# Minibinder mutations against a bacterial Nudix hydrolase domain-containing protein

Target sequence: MKSTSFKNHISVDCVIFGYNEEENKLEVLLIEQKEPSQNSSHPYVPQFALPGDLVNEEESLDDAAVRVLKELTHVEGLHLRQFFSFGDPMRVKQEKDIEWLKFYRSDPDARVITVSYYTLVRKEMINPEPGSFAKNVVWRNIKRVPPLAFDHNQIVKKATEDIKDRIYQNHIAHQLLPKKFTLRQLQNLYEVVLNTEFDKRNFVKRIKKDEELIPLAEKQKGVMHKPAQLYSFKMKKKK

Starting binder: MKAEEQLKALLDRVENEKLTPEELIAINEAAIDILEKGYAGDDTDEQFARGIKLVEQIQMAMKRKLKQ

Predicted structure:
């Protein structure tokens, strides 16, 4: 007897974290979805979402994540980490989402299971632009994410928890700082990600347990105060 | 006025006033701005989660008014 199959669609969703060093904020890249109605006589209420869409029959999950990010935001060249899947039977059946699904999906009633990805980038290293069904792209502070489509608020929360759990072990700081940095820049980053403040002395002691910092001969330039010592991370054979 | 009280006031306006499309757009922009800027650094995750729910309620009420 063959297994009974039922129609499940698979999607991918991408949490792109941007570190805004100038404002000392960690932000997430969101799209504003295009209006489901073509009638301009009706007011439009923007629906924000993560960049995401269905996986095509002929592509892998990783290839889908890259394609979807590029199509909706014109961002490419990032290493996306698969981190979690979300499969609540009702995740795409909420009242707020029904009209959009009816307009944009061939099967608006299908159950959708999503495989979610994240990456971290210095915000200034990419220049997102809207595409496909994205009317606009915006950066939002991870602490102040607006209502999102589907279960995307939960996806952002889970990704944020994952980077907090991993910040000491997995080279997250290496992705978000320039190659030469001050201890203040490093501490600022950790404080933003962990949403806390550290005593400088205690922070330095703790971070040296997990990282080898190389003091550089050159010091911070172009500042009105005493120039700070610059550091780099020691190169390691890890992913 | 606390962010949660501001959002409740906006919801009340949407539910109880006859509003133009332009006024509805302005209310949505204000609600999003309150979520972005109106919570202090010591507000809890639970307080912000209630704010998210209020903005969802505002947006759904606006959608219902537009269909009438």

Every structure and outcome here reflects how a prediction model sees the interface, and none comes from a lab measurement.

## Tyr39→Lys/Phe48→Asp

The calculation disfavors Tyr39→Lys/Phe48→Asp, so the starting binder remains the parent sequence, the one from which the next mutant is made. The binder's Phe48, in helix 3, rests against the target's Arg144 and Val145, while Tyr39, in the preceding loop, only grazes Arg144.

The mutant cannot be placed reliably on the target. Trading an aromatic ring for a short, charged side chain plausibly removes useful packing, but the two mutations cannot be judged separately.

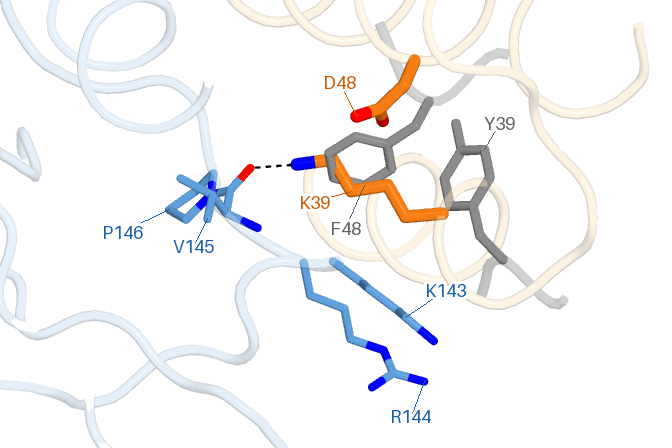
Phe48→Asp and Tyr39→Lys near the target's Lys143, Arg144, Val145 and Pro146, with old side chains in gray, new ones in orange and target residues in blue. Only one of the repeated predictions is pictured each time, with dashes for its possible hydrogen bonds; the text counts only contacts that most of the models share.

## Met62→Thr

Met62→Thr is favored by the calculation and joins the parent sequence. Both methionine and threonine at this helix 3 position lie against the target's Val45, and in the mutant the binder's Asn28 reaches Val45 too. The shorter side chain may let helix 2 settle closer to this target loop.

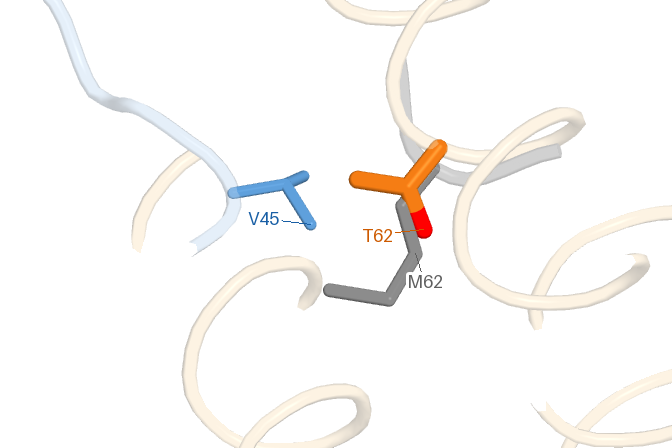
Met62→Thr beside the target's Val45.

## Glu56→Gln/Gln59→Leu

Glu56→Gln/Gln59→Leu is strongly disfavored and is dropped. In the parent sequence, these helix 3 residues meet two different target loops, Glu56 at Pro147 and Gln59 at Val45.

One mutation removes a negative charge and the other replaces a polar amide with a branched hydrocarbon. The prediction gives no dependable arrangement for the mutant, so contacts cannot tell us which matters more.

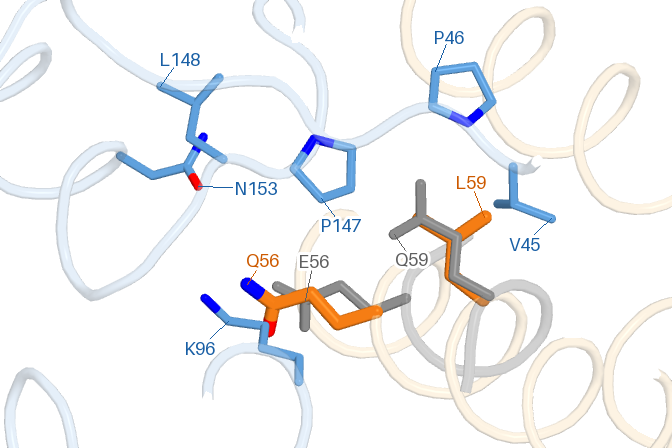
Gln59→Leu and Glu56→Gln, shown with target residues including Val45, Lys96, Pro147 and Asn153.

## Ile52→Phe

The calculation favors Ile52→Phe, which is carried forward. From helix 3, isoleucine touches only the target's Pro147, whereas phenylalanine spans Pro146, Pro147 and Asn153. Aromatic faces pair well with proline rings, and the wider coverage is a likely reason for the gain.

Elsewhere, the binder's Lys63 picks up a hydrogen bond to the target's Gln47, and the binder's Leu35 loses touch with Pro147.

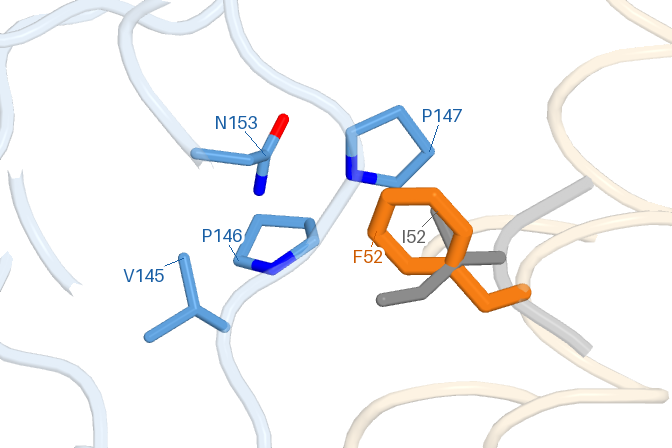
Ile52→Phe with the target's Val145, Pro146, Pro147 and Asn153.

## Tyr39→His

With Tyr39→His, the calculation prefers the parent sequence, and tyrosine stays. This loop residue only brushes the target's Arg144, and histidine makes no consistent contact at all. The smaller ring may fall short of the target, though such a marginal contact is a thin explanation.

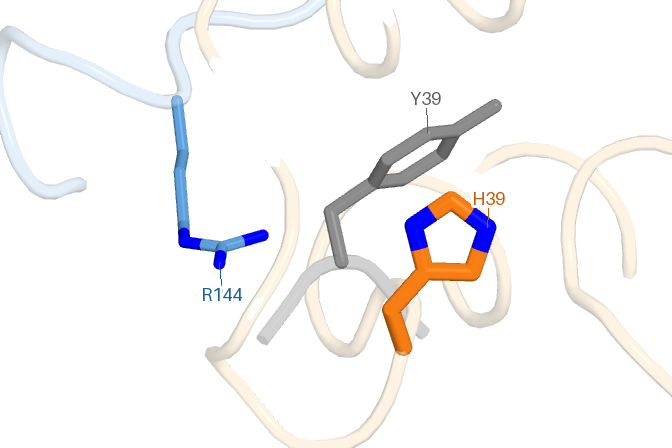
Tyr39→His near the target's Arg144.

## Lys63→Asp

Lys63→Asp is heavily disfavored by the calculation and is not kept. The lysine extends from helix 3 to lie against the target's Val45, and it donates hydrogen bonds to Gln47 and the backbone of Lys96.

No trustworthy model of the mutant complex emerges. Aspartate is much shorter, cannot donate those bonds and would bring negative charge near the target's Glu95, any of which could contribute.

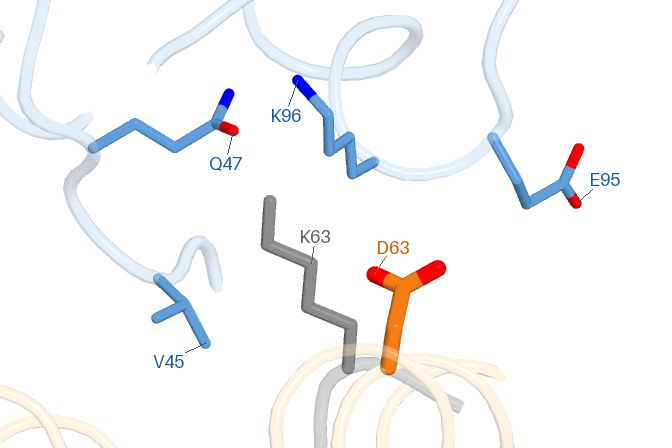
Lys63→Asp among the target's Val45, Gln47, Glu95 and Lys96.

## Glu36→Lys

The calculation comes down hard against Glu36→Lys, leaving the parent sequence unchanged. Glu36, in helix 2, forms a salt bridge with the target's Arg140. Lysine still lies alongside that arginine, but an attractive pair becomes two positive charges, which is probably the main cost.

Other contacts shift as well. The binder's Asp43 and Asp45 gain salt bridges to the target's Arg144, and its Lys63 leans on the target's Lys96. Meanwhile, binder residues Ile25, Gln59 and Thr62 all lose contact with the target's Val45.

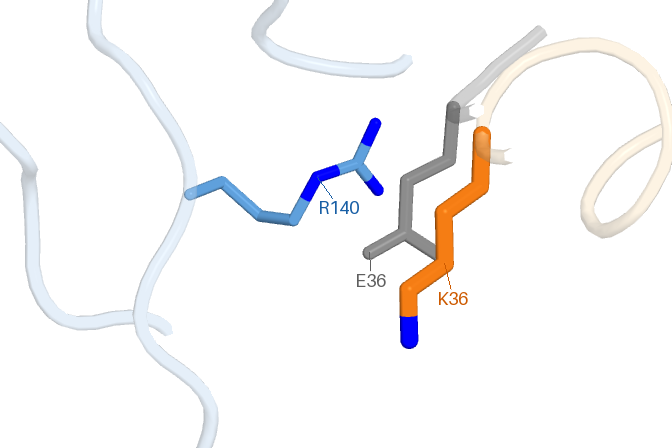
Glu36→Lys next to the target's Arg140.

## Ile25→Phe/Phe52→Tyr

Ile25→Phe/Phe52→Tyr is disfavored by a wide margin and is set aside. In the parent sequence, Ile25 in helix 2 fits against the target's Pro43, Tyr44 and Val45, while Phe52 covers the proline pair and Asn153.

Both mutations enlarge a side chain that is already in contact, and tyrosine adds a hydroxyl that needs water or a bonding partner. Crowding at either site is possible, but the mutant's placement is too uncertain to show it.

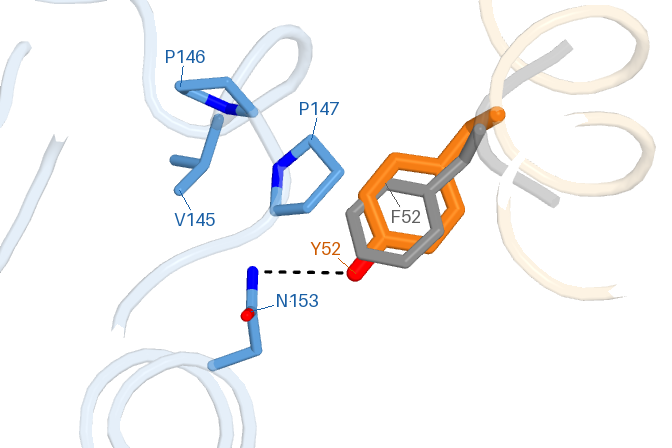
Phe52→Tyr with the target's Val145, Pro146, Pro147 and Asn153.

## Phe52→Ala/Arg64→Lys

The calculation strongly disfavors Phe52→Ala/Arg64→Lys, and neither mutation is retained. Alanine keeps contact with the target's Pro147 but gives up Pro146 and Asn153. Farther along helix 3, Arg64 has a salt bridge to the target's Glu95, which lysine fails to maintain despite its matching charge. Either loss, or both, could account for the outcome.

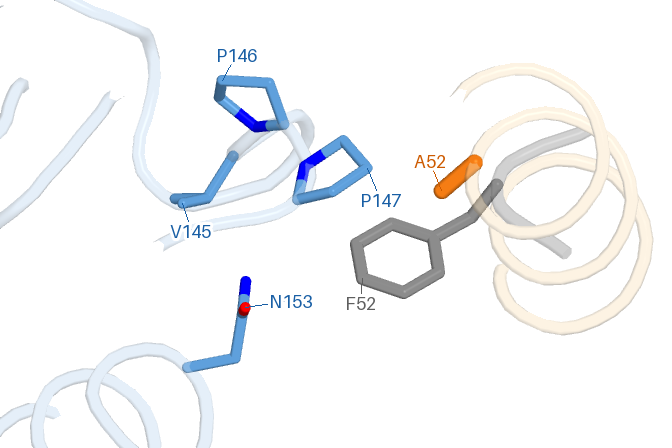
Phe52→Ala opposite the target's Val145, Pro146, Pro147 and Asn153.

## Asn28→Ile

Asn28→Ile is disfavored, so helix 2 keeps its asparagine. Either side chain touches the target's Val45, but with isoleucine present, the binder's Gln59 and Thr62 no longer do. A hydrophobic residue might seem a natural partner for valine, yet this branched one appears to displace its neighbors from a shared surface.

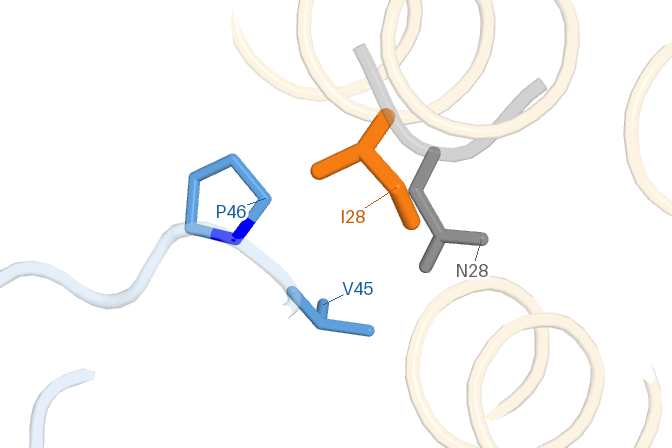
Asn28→Ile beside the target's Val45 and Pro46.

## Phe52→Lys/Arg64→Lys

The parent sequence is favored over Phe52→Lys/Arg64→Lys and stays in place. Lys52 reaches only the target's Pro147, and Lys64 again lacks the salt bridge to Glu95. The binder's Lys63 also loses its hydrogen bond to the target's Gln47.

In return, the binder gains a backbone hydrogen bond from Asp43 and a salt bridge from Asp45, both to the target's Arg144, and its Phe48 meets Val145. These additions may be why the setback is milder than with alanine at position 52.

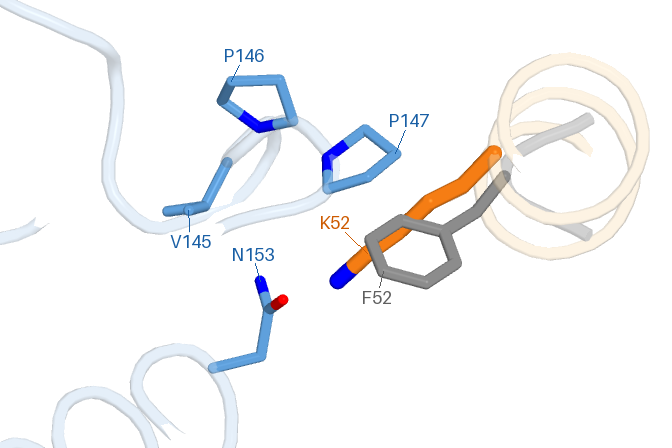
Phe52→Lys with the target's Val145, Pro146, Pro147 and Asn153.

## Glu29→Tyr/Lys63→Phe

Glu29→Tyr/Lys63→Phe is favored by the calculation and becomes the parent sequence. Glu29, in helix 2, hardly reaches the target's Pro46. Tyrosine lies against both Pro46 and Glu32 of the target and forms hydrogen bonds with Glu32 and Lys135.

Phe63 gives up lysine's hydrogen bonds and its Val45 contact, settling against the target's Pro43, Glu95, Lys96 and Glu99. The carbon stretches of charged side chains can offer a ring a good surface. The binder's Ile25 and Asn28 also shift from Val45 to Pro46, and its Met60 leaves Glu95. Both new rings look useful, but neither is tested alone.

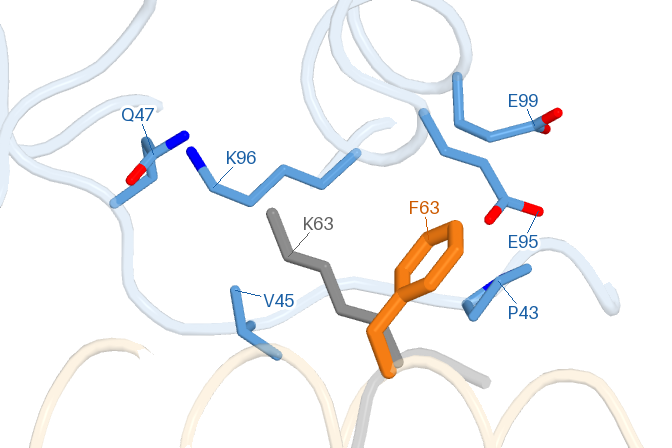
Lys63→Phe among the target's Pro43, Val45, Gln47, Glu95, Lys96 and Glu99.

## Tyr29→Ile/Leu35→Tyr

Tyr29→Ile/Leu35→Tyr is sharply disfavored and goes no further. Ile29 still touches the target's Pro46, but its side chain cannot hydrogen bond to Glu32 or Lys135. Also in helix 2, Tyr35 extends leucine's contact with the target's Pro146 to Arg144 and Val145.

The binder's Glu36 gains a backbone hydrogen bond to Arg144 as Ala40 loses one, and its Asn28 comes away from Pro46. Losing the Tyr29 bonds is a plausible cause, although the extra bulk at position 35 may also hurt.

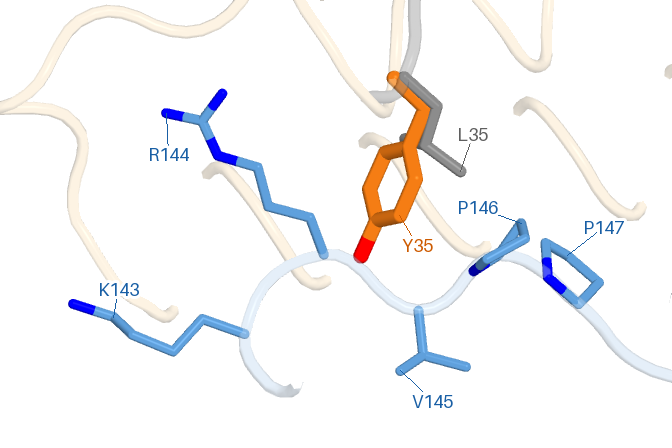
Leu35→Tyr along the target loop from Lys143 to Pro147.

## Asp43→Ala/Arg64→Asn

The calculation favors Asp43→Ala/Arg64→Asn, and both mutations enter the parent sequence. In the binder's loop, Asp43 only skims the target's Arg144, whereas Ala43 makes a backbone hydrogen bond to it, replacing the one from Ala40. The binder's Asp45 gains a salt bridge to the same arginine.

Arg64 has no lasting target contact by this stage, and neither does asparagine. The contacts suggest that the loop fits better around Arg144, though a contribution from position 64 cannot be excluded.

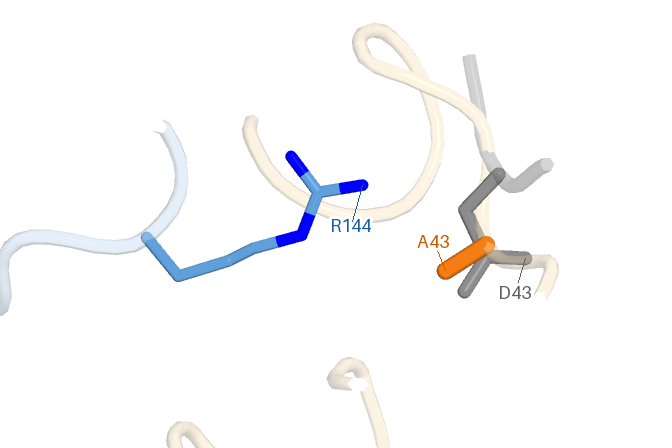
Asp43→Ala near the target's Arg144.

## Tyr39→Arg/Phe52→Ala

Tyr39→Arg/Phe52→Ala is strongly disfavored by the calculation and is discarded. Arg39 keeps the backbone hydrogen bond that Tyr39 now makes to the target's Arg144. It also presses against Arg144 and Arg140, bringing its positive charge close to that of Arg140. Ala52 once more touches only Pro147.

The binder's Tyr29 trades the target's Glu32 for a hydrogen bond to Glu35, and its Ile25 loses Pro46. New contacts from the binder's Asp45 to Lys143 and Phe48 to Val145 apparently cannot offset the likely costs of repulsion and a missing ring.

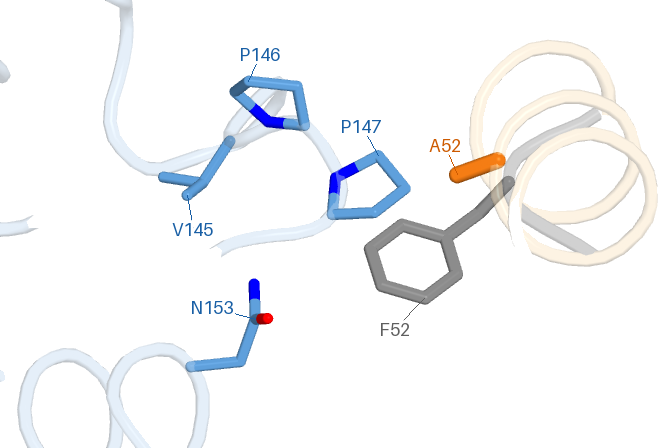
Phe52→Ala facing the target's Val145, Pro146, Pro147 and Asn153.

## What this target wants from a binder

The best design overall carries Glu29→Tyr/Asp43→Ala/Ile52→Phe/Met62→Thr/Lys63→Phe/Arg64→Asn, and the calculation strongly favors it over the starting binder.

Final binder: MKAEEQLKALLDRVENEKLTPEELIAINYAAIDILEKGYAGDATDEQFARGFKLVEQIQMATFNKLKQ

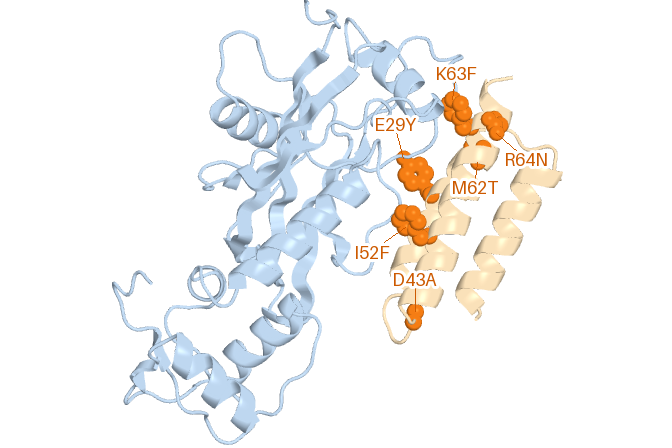
The whole final complex, with the target in pale blue, the binder in pale orange and side chains that differ from the start as orange spheres.

The predictions favor a binder that covers two proline-rich target loops, Pro43 to Pro46 and Arg144 to Pro147. The clearest case is phenylalanine at binder position 52, lying across Pro146 and Pro147. It is preferred to isoleucine directly, and every mutant that replaces it fares worse, though each carries a second mutation. At the other loop, compact threonine at binder position 62 and asparagine at 28 are preferred to methionine and isoleucine. Tyrosine at 29 and phenylalanine at 63 are favored as a pair, one hydrogen bonding to the target's strands and the other resting on its helix.

Around the target's Arg140 and Arg144, the favored design supplies acidic partners in Glu36 and Asp45, packing from Phe48, and backbone hydrogen bonds from Tyr39 and Ala43. Placement seems to matter more than total charge, since Asp43 can be given up.

The predictions argue against positive charge near the target's Arg140, aspartate at binder position 63 and histidine at 39. Paired mutations also suggest caution about enlarging the binder's Ile25 or Leu35, removing the rings at 29 or 48, or changing Glu56 and Gln59 together.